The target is a cytidine deaminase from the Terrabacteria group of bacteria, an enzyme that converts cytidine to uridine. The chain shown may be only one domain of it.

Target sequence: MTQLSDTELLQAARDAATRAYAPYSSFPVGAALVSADGTLYTGCNVENAAYGEAICAERNAVTTMIAAGSPPRLSAVAVVGLKAAPCWPCGACRQVLREFHCERVIVEDPDGNPVSLAFDDLLPNSFGPDALEGK

The binder is a nanobody, a single antibody domain that grips mainly with three loops, CDR1, CDR2 and CDR3. Residues are numbered straight along each chain, not by an antibody scheme.

Starting binder sequence: QVQLQESGGGLVQAGGSLRLSCAASGTTISNRIVGWYRQAPGKEREFVATIGIRGGTFYADSVKGRFTISRDNAKNTVYLQMNSLKPEDTAVYYCAVDTMFSRYFDYWGQGTQVTVSS

Here is the predicted structure of the unmutated complex.
């Protein structure tokens, strides 16, 4: 059984980002996730003129995993934005990943090297207006 | 407005130590990922360290074992303790905070100069 390295996961996410539909932000994002059974799935962001209809790369990858019949549990997700690094999941994507018990998140530094945190390190200590930005 | 202010930089001899601070206003950092980055003259900005919401950390290989990132949520501040400094650590150091609303933006400080002489 071969476990993909963080670098290999980031490369898969980078490859997926090249297929993104991001005409409004010009910020293609890709994601590569590993389900609990070790299977790799990828996704990319798919934007929409009505911004509430946009689908983030992580959600796209999760829906691909589920549609393929995978068990509904993640172990890790790697995320690559082609215009900036690091590219951490947004709050909405963190909720999606939480639903499927994601354990670890991997992103790139500006030089393309892996940076990772346990998924719990992306979760706010409380959920409320302050967790969503001080507006 | 969200503002980040770095401080604690300065001139230090090789082998010395400095502690940088990044004080945030206009937002609370307790629910944010915070990172330190640096940029030497004529070079691209590079990653130094990051700290997650629950205290997990990750360091660039070039600083592992010498630098420690920490946070004090009561003071809305993140620190970078820099030990065993080398001339190669000379740079402007910036802190950055993620935004949960959009991955397209990070908030960045103005930077603080660290100069390590041999």
């Amino acid at each position: 059984m071969t476990q993909l390295s963080d670098t290999e996961l980031l490369q898969a996410a980078r490859d997926a980002a090249t297929r993104a539909y991001a005409p409004y932000s010009s910020f293609p994002v890709g994601a590569a996730l590993v389900s609990a059974d070790g299977t790799l799935y990828t996704g990319c962001n798919v934007e929409n003129a009505a911004y509430g209809e946009a689908i983030c790369a992580e959600r796209n990858a999760v829906t691909t995993m589920i549609a393929a019949g995978s068990p509904p549990r993640l172990s890790a997700v790697a995320v690559v934005g082609l215009k900036a690094a690091p590219c951490w999941p947004c709050g909405a994507c963190r909720q999606v990943l939480r639903e499927f018990h994601c354990e670890r998140v991997i992103v790139e530094d500006p030089d393309g090297n892996p940076v990772s945190l346990a998924f719990d390190d992306l979760l706010p200590n409380s959920f409320g207006p302050d967790a969503l930005e001080g507006k | 407005q969200v503002q980040l202010q770095e401080s604690g930089g300065g001139l230090v001899q090789a082998g010395g130590s400095l502690r940088l601070s990044c004080a945030a206003s206009g937002t609370t950092i307790s629910n944010r990922i915070v990172g330190w980055y640096r940029q030497a003259p004529g070079k691209e900005r590079e990653f130094v360290a990051t700290i997650g919401i629950r205290g997990g950390t990750f360091y660039a290989d070039s600083v592992k074992g010498r630098f420690t990132i920490s946070r004090d949520n009561a003071k809305n501040t993140v620190y970078l303790q820099m030990n065993s400094l080398k001339p190669e650590d000379t740079a402007v150091y910036y802190c950055a905070v993620d935004t949960m609303f959009s991955r397209y933006f990070d908030y960045w400080g103005q930077g603080t100069q660290v100069t390590v002489s041999s």

The site on the target has three neighboring parts. One is a cysteine-rich loop with nearby helix residues, running from Pro86 to Arg94, with Glu58 close by. The second is a strand, Pro114 to Leu117, that offers mostly nonpolar surface. The third is the stretch from Asp120 to Asn125, where two acidic residues lead into Leu122, Leu123 and Pro124.

In the starting model, binder CDR2 covers the strand and the acidic stretch: Phe58 rests on Pro114 and Val115, Ile53 lies along Asp121 to Pro124, and Arg54 sits by the two aspartates. CDR3 reaches the cysteine-rich loop, where binder Arg103 pairs with target Glu58 and binder Asp98 with target Arg94. The structures and the binding outcomes below all come from computation; nothing here was measured. Each trial is compared with the template, the best design so far.

### Trial 1: F101N and Y104G

How would F101N together with Y104G, both in CDR3, change the binder's engagement with the target?

It is predicted to weaken engagement, so the template stays as it was. In the template, Phe101 lies against target Leu132 and Glu133, while Tyr104 touches Ser25 and Phe27 and hydrogen-bonds to Ser25. The model does not place the variant reliably, so its new contacts cannot be read. Losing two aromatic side chains at once probably costs contact area, but the trial cannot divide the blame.

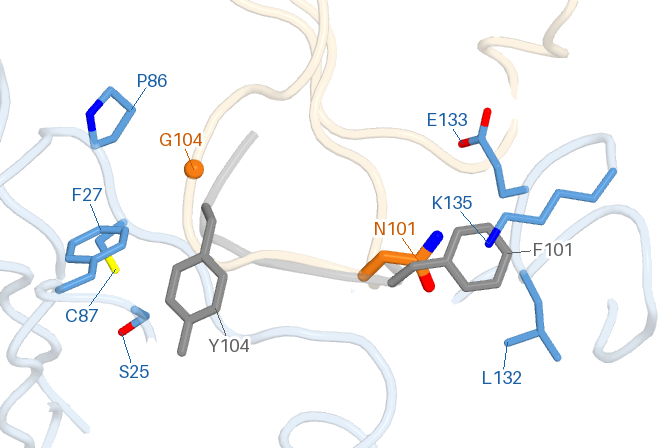
Binder mutations Y104G and F101N near target residues Ser25, Phe27, Cys87, Leu132 and Glu133, with the variant laid onto the earlier pose; old side chains are gray, new ones orange and target residues blue. In every panel, a dashed line is a polar contact in that particular model; the discussion ignores those that don't recur across predictions.

### Trial 2: T57L and Y107K

Is this binder a worse binder after T57L in CDR2 and Y107K in CDR3 than the template is?

Yes, it is predicted to bind far worse, and the template is kept. Yet neither original residue does much at the interface: Thr57 only grazes target Leu117, and Tyr107 has no lasting contact with the target. The variant has no dependable modelled position either. The contacts therefore do not explain so large a drop, and nothing separates the two mutations.

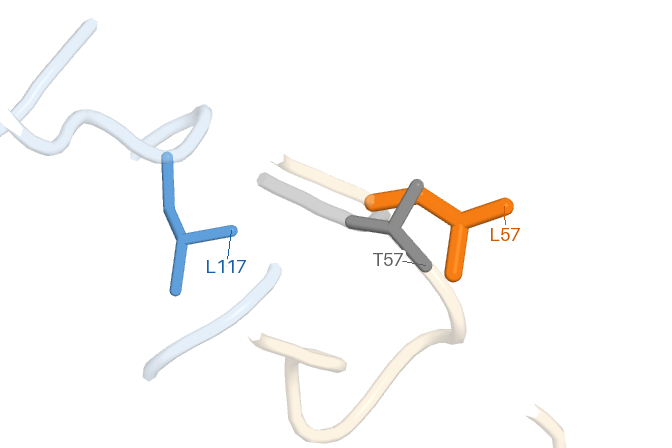
Binder mutation T57L beside target residue Leu117.

### Trial 3: I53H and Y104H

Does the variant with I53H in CDR2 and Y104H in CDR3 bind the target more tightly than the template does?

No, less tightly, by prediction, and the template does not change. Ile53 is a central residue: its side chain lies against target Leu122, Leu123 and Pro124, and its backbone hydrogen-bonds with Asp121. Tyr104 contacts Ser25 and Phe27. The variant's placement is too uncertain to show what either histidine does. Polar histidine is probably a poorer match than isoleucine for the nonpolar patch, though Y104H may share in the loss.

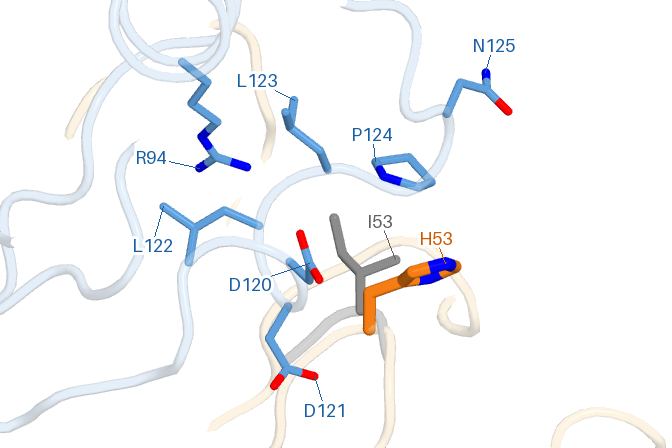
Binder mutation I53H near target residues Asp120, Asp121, Leu122, Leu123, Pro124 and Asn125.

### Trial 4: G55H and R103L

Does G55H in CDR2, made along with R103L in CDR3, do anything to binding at all?

Yes, it is predicted to weaken it, and the template carries on unchanged. Gly55 hydrogen-bonds to target Asp121 through its backbone. Arg103 forms a salt bridge with target Glu58 and lies against Val29 and Cys87. The variant cannot be placed with confidence. Leucine has no charge to offer Glu58, which likely hurts, but the part played by G55H stays open.

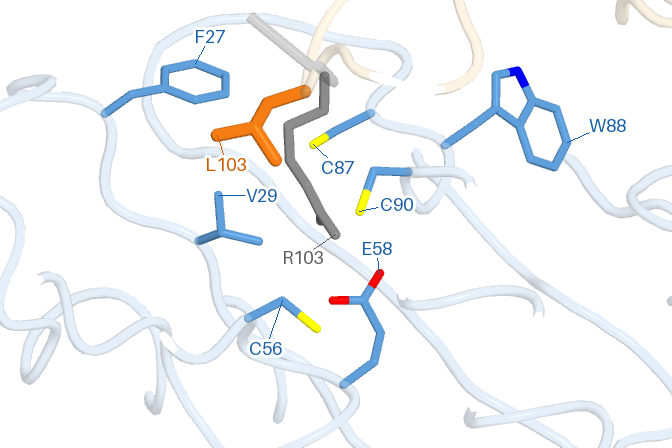
Binder mutation R103L near target residues Val29, Glu58, Cys87, Trp88 and Cys90.

### Trial 5: F58A

Could you be kind and say whether, after F58A in CDR2, the binder attaches to the target better than before?

No, it is predicted to attach less well, and the template stands. Phe58 rests its ring on target Pro114 and Val115. In the variant, Ala58 merely brushes Val115, Ser116 and Leu117. The likely reason is size: alanine is too small to fill the space the ring occupied on this nonpolar strand.

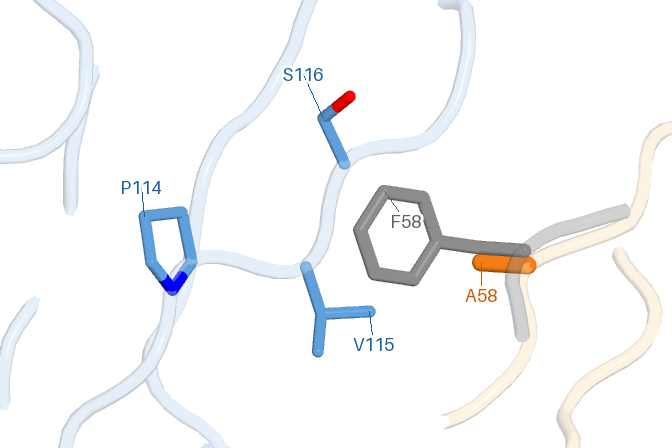
Binder mutation F58A near target residues Pro114, Val115 and Ser116.

### Trial 6: R103L

How would R103L, now on its own, change the binder's engagement with the target?

It is predicted to weaken engagement, and the template remains. The salt bridge from Arg103 to target Glu58 disappears, along with the contacts to Val29 and Cys87. Leu103 ends up only skimming Ser25, and neighboring Tyr104 shifts its packing from Ser25 to Cys87. Loss of the charge pairing is a reasonable explanation. This mutation alone is enough for a plain drop, whatever G55H added in trial 4.

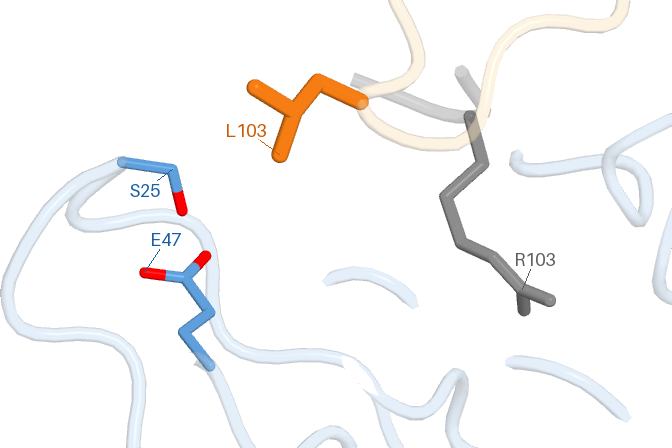
Binder mutation R103L near target residues Ser25 and Glu47, with the old binder laid onto the new pose.

### Trial 7: F58L

Is this binder a worse binder after F58L in CDR2 than the template is?

Yes, it is predicted to bind far worse, so Phe58 stays in the template. Here the ring over target Pro114 and Val115 gives way to a fair-sized nonpolar side chain, but the model finds no trustworthy placement. Loss of the aromatic ring fits both this result and F58A. It does not explain why leucine, the larger replacement, fares worse than alanine.

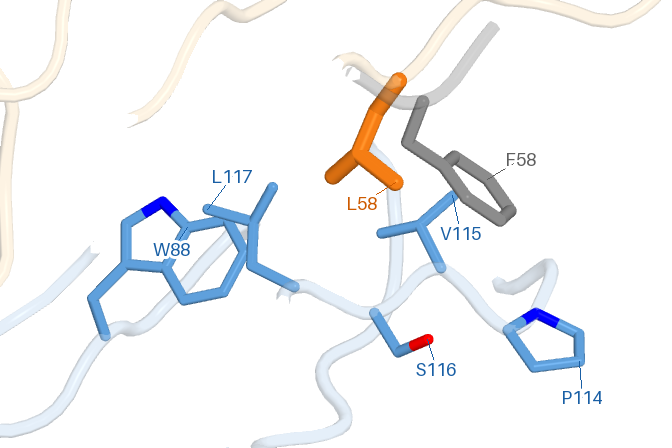
Binder mutation F58L near target residues Trp88, Pro114, Val115, Ser116 and Leu117.

### Trial 8: M100E, F101G and S102G

Does the variant with M100E, F101G and S102G, three neighbors in CDR3, bind the target more tightly than the template does?

Yes, far more tightly, by prediction, and it becomes the new template. Met100 gives up its backbone hydrogen bond with target Gly91 and its packing on Gly91 and Pro124; Glu100 has no lasting contact. Phe101 leaves Leu132 and Glu133, and Gly101 takes over the backbone bond with Gly91. The backbone of Gly102 now bonds to Arg94. Arg103 gains hydrogen bonds to the backbone of Trp88 and packing on Cys90. A few contacts elsewhere vanish, including Tyr104 on Ser25. Small, flexible glycines may let the loop settle closer, but the three mutations are not separated.

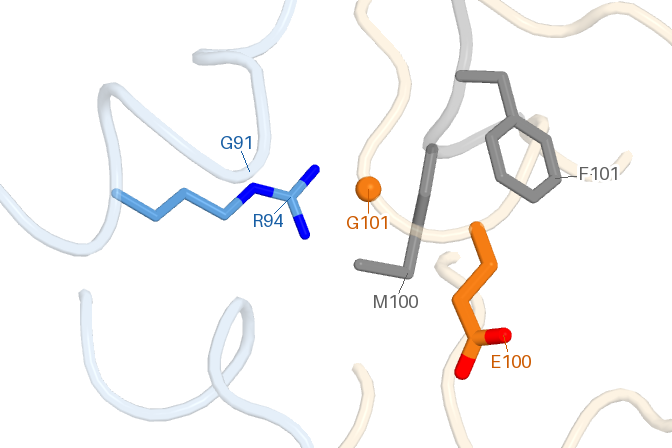
Binder mutations F101G and M100E near target residues Gly91 and Arg94, with the old binder laid onto the new pose.

### Trial 9: F58A

Does F58A do anything to binding at all, now that CDR3 has changed?

Yes, it is predicted to weaken it, and the template is retained. Phe58 in this template covers target Pro114, Val115 and Ser116. Ala58 again makes only faint contact, with Val115, Ser116 and Leu117. The same size argument applies as before, and the new CDR3 does not make up for the missing ring.

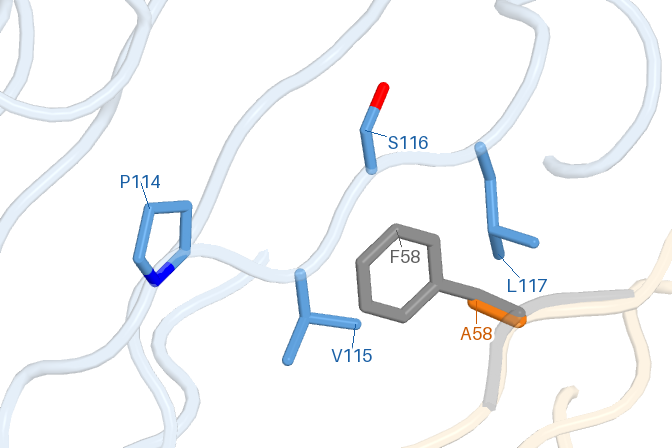
Binder mutation F58A near target residues Pro114, Val115, Ser116 and Leu117.

### Trial 10: S30G, G101R and G102S

Could you be kind and say whether, after S30G in CDR1 and G101R with G102S in CDR3, the binder attaches to the target better than before?

No, it is predicted to attach less well, and the template is not replaced. Ser30 loses its backbone hydrogen bond to target Asn125. Arg101 and Ser102 have no steady contact, whereas the glycines had bonded to Gly91 and Arg94. Glu100 picks up the backbone bond with Gly91, but Arg103 loses its side-chain bond to the Trp88 backbone and its packing on Cys90. Bulkier side chains at 101 and 102 may disturb the loop, although S30G could also contribute.

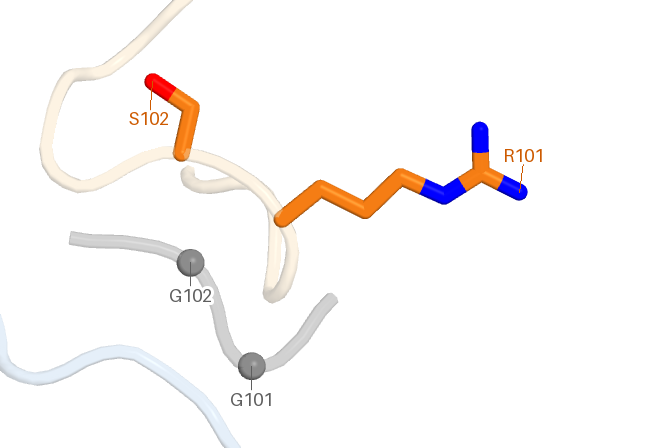
Binder mutations G101R and G102S, with the old binder laid onto the new pose and no target residue close enough to be drawn.

### Trial 11: G52W, F58L and R103G

How would G52W and F58L in CDR2, with R103G in CDR3, change the binder's engagement with the target?

It is predicted to weaken engagement greatly, and the template holds. Gly52 sits lightly beside target Leu117 and Asp121, Phe58 covers the strand, and Arg103 joins Glu58, Cys87, Trp88 and Cys90. No reliable placement of the variant emerges. Removing both the ring at 58 and the charge at 103 probably costs a good deal; the effect of the bulky tryptophan cannot be singled out.

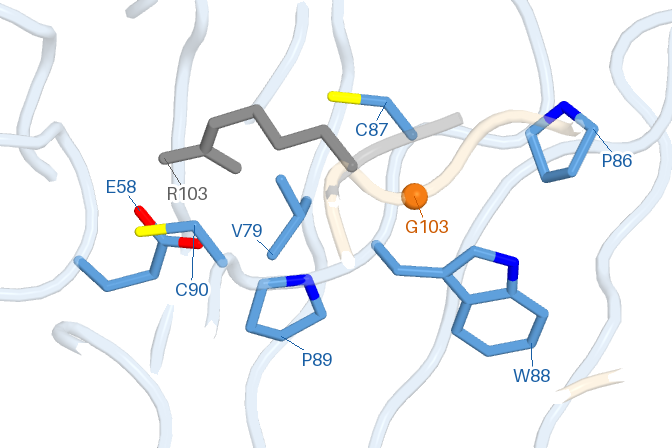
Binder mutation R103G near target residues Glu58, Cys87, Trp88 and Cys90, with the variant laid onto the earlier pose.

### Trial 12: T28S and Y104F

Is this binder a worse binder after T28S in CDR1 and Y104F in CDR3 than the template is?

No, it is predicted to bind better, and it becomes the new template. Residue 28 has no steady target contact before or after. Tyr104 rests on target Phe27 alone, while Phe104 also reaches Ala84 and Cys87. Dropping the polar hydroxyl plausibly suits this mostly nonpolar spot. The contact changes point to position 104, but the pair was not tested separately.

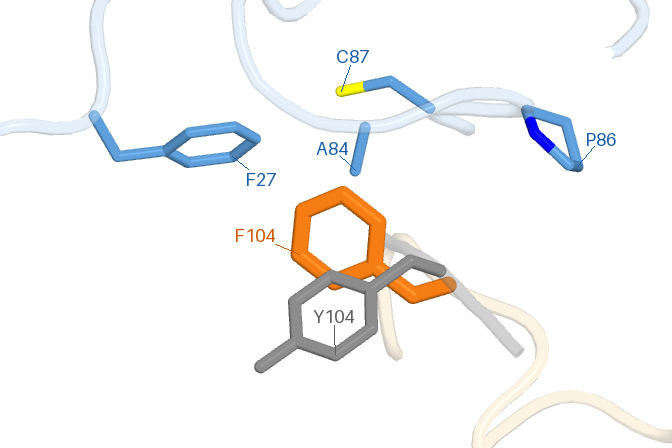
Binder mutation Y104F near target residues Phe27, Ala84, Pro86 and Cys87.

### Trial 13: R54G, R103P and F104L

Does the variant with R54G in CDR2 and R103P and F104L in CDR3 bind the target more tightly than the template does?

No, far less tightly, by prediction, and the template is untouched. Arg54 lies along target Asp120, Asp121 and Leu123, and its side chain hydrogen-bonds to several backbone positions there. Arg103 pairs with Glu58 and holds the Trp88 backbone, and Phe104 covers Phe27, Ala84 and Cys87. The variant has no dependable pose. Two positive charges facing acidic residues are gone, a likely part of the loss, but the three mutations cannot be ranked.

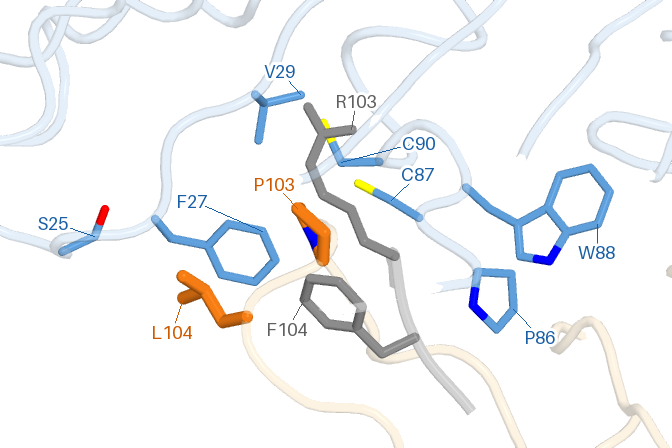
Binder mutations R103P and F104L near target residues Phe27, Cys87, Trp88 and Cys90.

### Trial 14: D98T

Does D98T in CDR3 do anything to binding at all?

Yes, it is predicted to strengthen it, and the variant becomes the new template. Asp98 forms a salt bridge with target Arg94. Thr98 gives that up and makes only slight contact with Trp88. On contacts alone this looks like a loss, so they do not explain the gain. The result does suggest that this particular salt bridge is not essential.

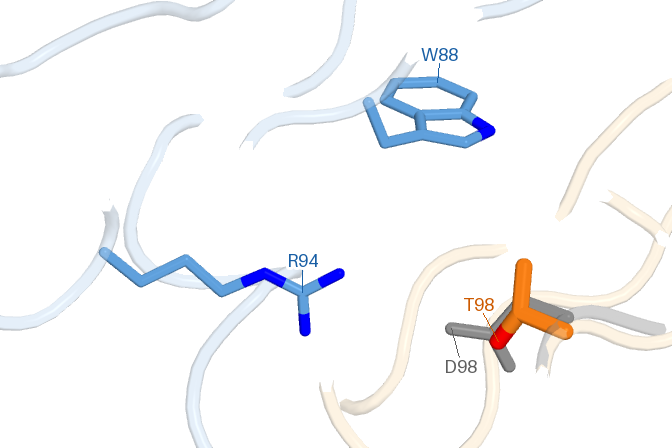
Binder mutation D98T near target residues Trp88 and Arg94.

### Trial 15: G52D

Could you be kind and say whether, after G52D in CDR2, the binder attaches to the target better than before?

No, it is predicted to attach far less well, and the template keeps Gly52. This glycine lies just within reach of target Leu117 and Asp121. The variant is not placed with any certainty. A negative charge brought near Asp121 would likely be repelled, and it has little to gain from nonpolar Leu117.

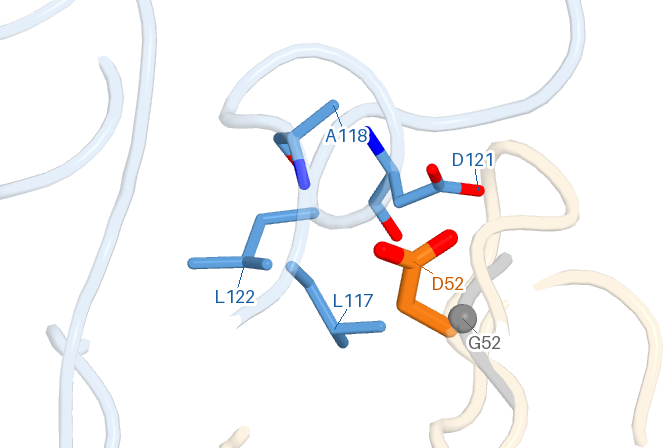
Binder mutation G52D near target residues Leu117, Asp121 and Leu122, with the variant laid onto the earlier pose.

### Trial 16: F105D

How would F105D in CDR3 change the binder's engagement with the target?

It is predicted to leave engagement about unchanged, and the template keeps Phe105. The phenylalanine lies against target Pro86; Asp105 hardly reaches it. Even so, swapping a large aromatic for a small charged residue makes no clear difference, which suggests that the Pro86 contact contributes little.

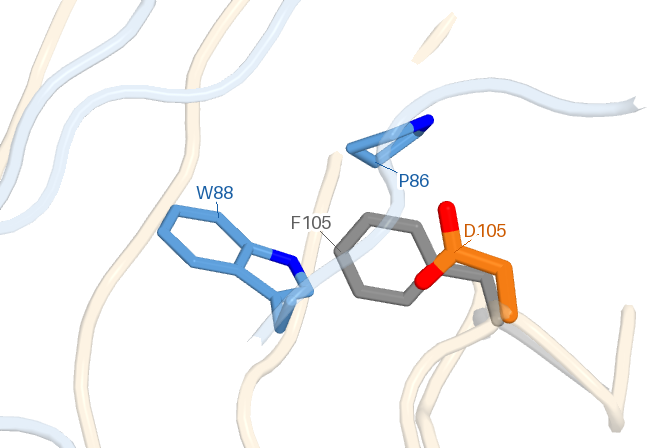
Binder mutation F105D near target residues Pro86 and Trp88.

### Trial 17: T57I, F58V and F105Y

Is this binder a worse binder after T57I and F58V in CDR2 and F105Y in CDR3 than the template is?

Yes, it is predicted to bind far worse, and the template survives. Tyr105 keeps the contact with target Pro86, and Ile57 still grazes Leu117. Val58, however, holds only Val115, where Phe58 also covered Pro114 and Ser116. Nearby Thr50 loses Leu117 as well. The smaller side chain at 58 is a likely contributor, though the mutations came together.

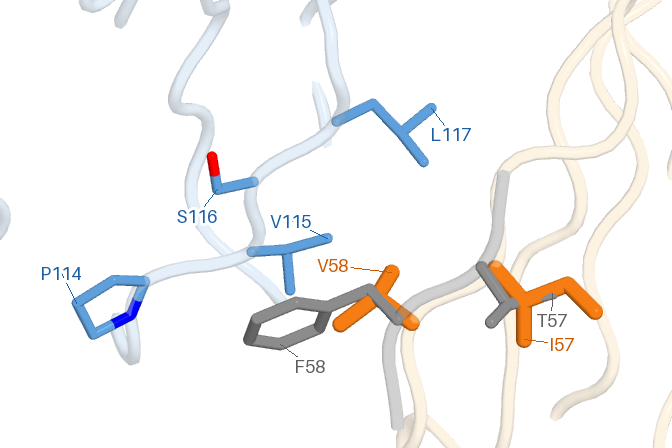
Binder mutations F58V and T57I near target residues Pro114, Val115, Ser116 and Leu117.

### Trial 18: I53V, R54N and F58V

Does the variant with I53V, R54N and F58V, all in CDR2, bind the target more tightly than the template does?

No, far less tightly, by prediction, and the template is kept. Val53 retains the backbone bond with target Asp121 and the nonpolar contacts around it. Asn54 still bonds to the backbone of Asp120 and Leu123 but loses the bond to Pro124 and the packing along Asp120, Asp121 and Leu123. Val58 again touches only Val115. Shorter side chains at 54 and 58 probably leave the surface less well covered; their shares are unknown.

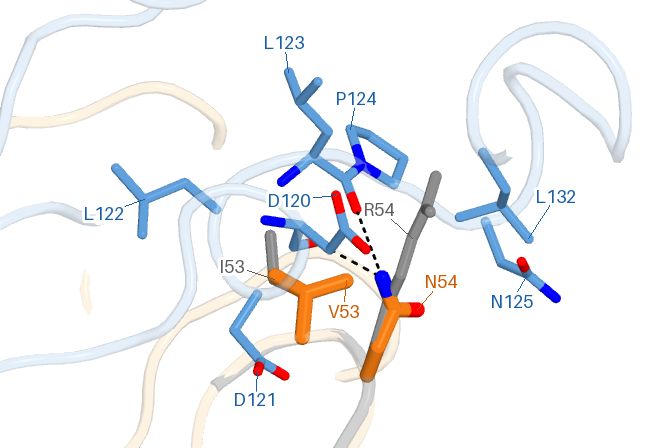
Binder mutations R54N and I53V near target residues Asp120, Asp121, Leu122, Leu123 and Pro124.

### What this target wants from a binder

The best design overall is the template that emerged from trial 14. It differs from the start by T28S, D98T, M100E, F101G, S102G and Y104F, and is predicted to bind far better than the start.

Final binder sequence: QVQLQESGGGLVQAGGSLRLSCAASGTSISNRIVGWYRQAPGKEREFVATIGIRGGTFYADSVKGRFTISRDNAKNTVYLQMNSLKPEDTAVYYCAVTTEGGRFFDYWGQGTQVTVSS

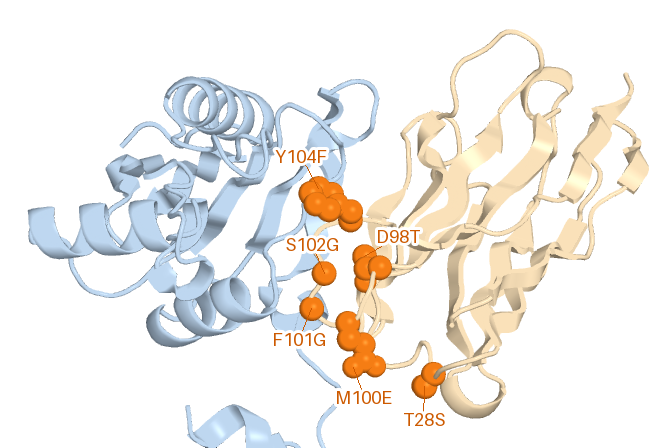
The whole final complex, with the target in pale blue, the binder in pale orange and the side chains that differ from the start as orange spheres.

The predictions favor a large aromatic at binder position 58, over target Pro114, Val115 and Ser116. Alanine and leucine each lose ground there when tested alone, and valine appears only in combinations that fare far worse. They also favor arginine at 103, facing Glu58 and the Trp88 backbone; leucine alone weakens predicted binding.

Across the acidic stretch, keeping Ile53 and Arg54 looks sensible: one covers Leu122 to Pro124, the other lies along Asp120 and Asp121. Support is softer here, because both were changed only alongside other residues. Gly52 is best left small and uncharged, since aspartate there does great predicted harm.

In CDR3, glycines at 101 and 102 go with close backbone bonding to Gly91 and Arg94, although they were introduced with M100E and later replaced alongside S30G. Phenylalanine at 104 appears to suit the nonpolar spot around Phe27, Ala84 and Cys87, with T28S as its untested partner.

Not every visible contact deserves protection. Threonine does better than aspartate at 98 despite the lost salt bridge, and position 105 tolerates aspartate. The predictions favor spending changes at such positions and avoiding smaller side chains at 58, loss of charge at 103, and added negative charge at 52.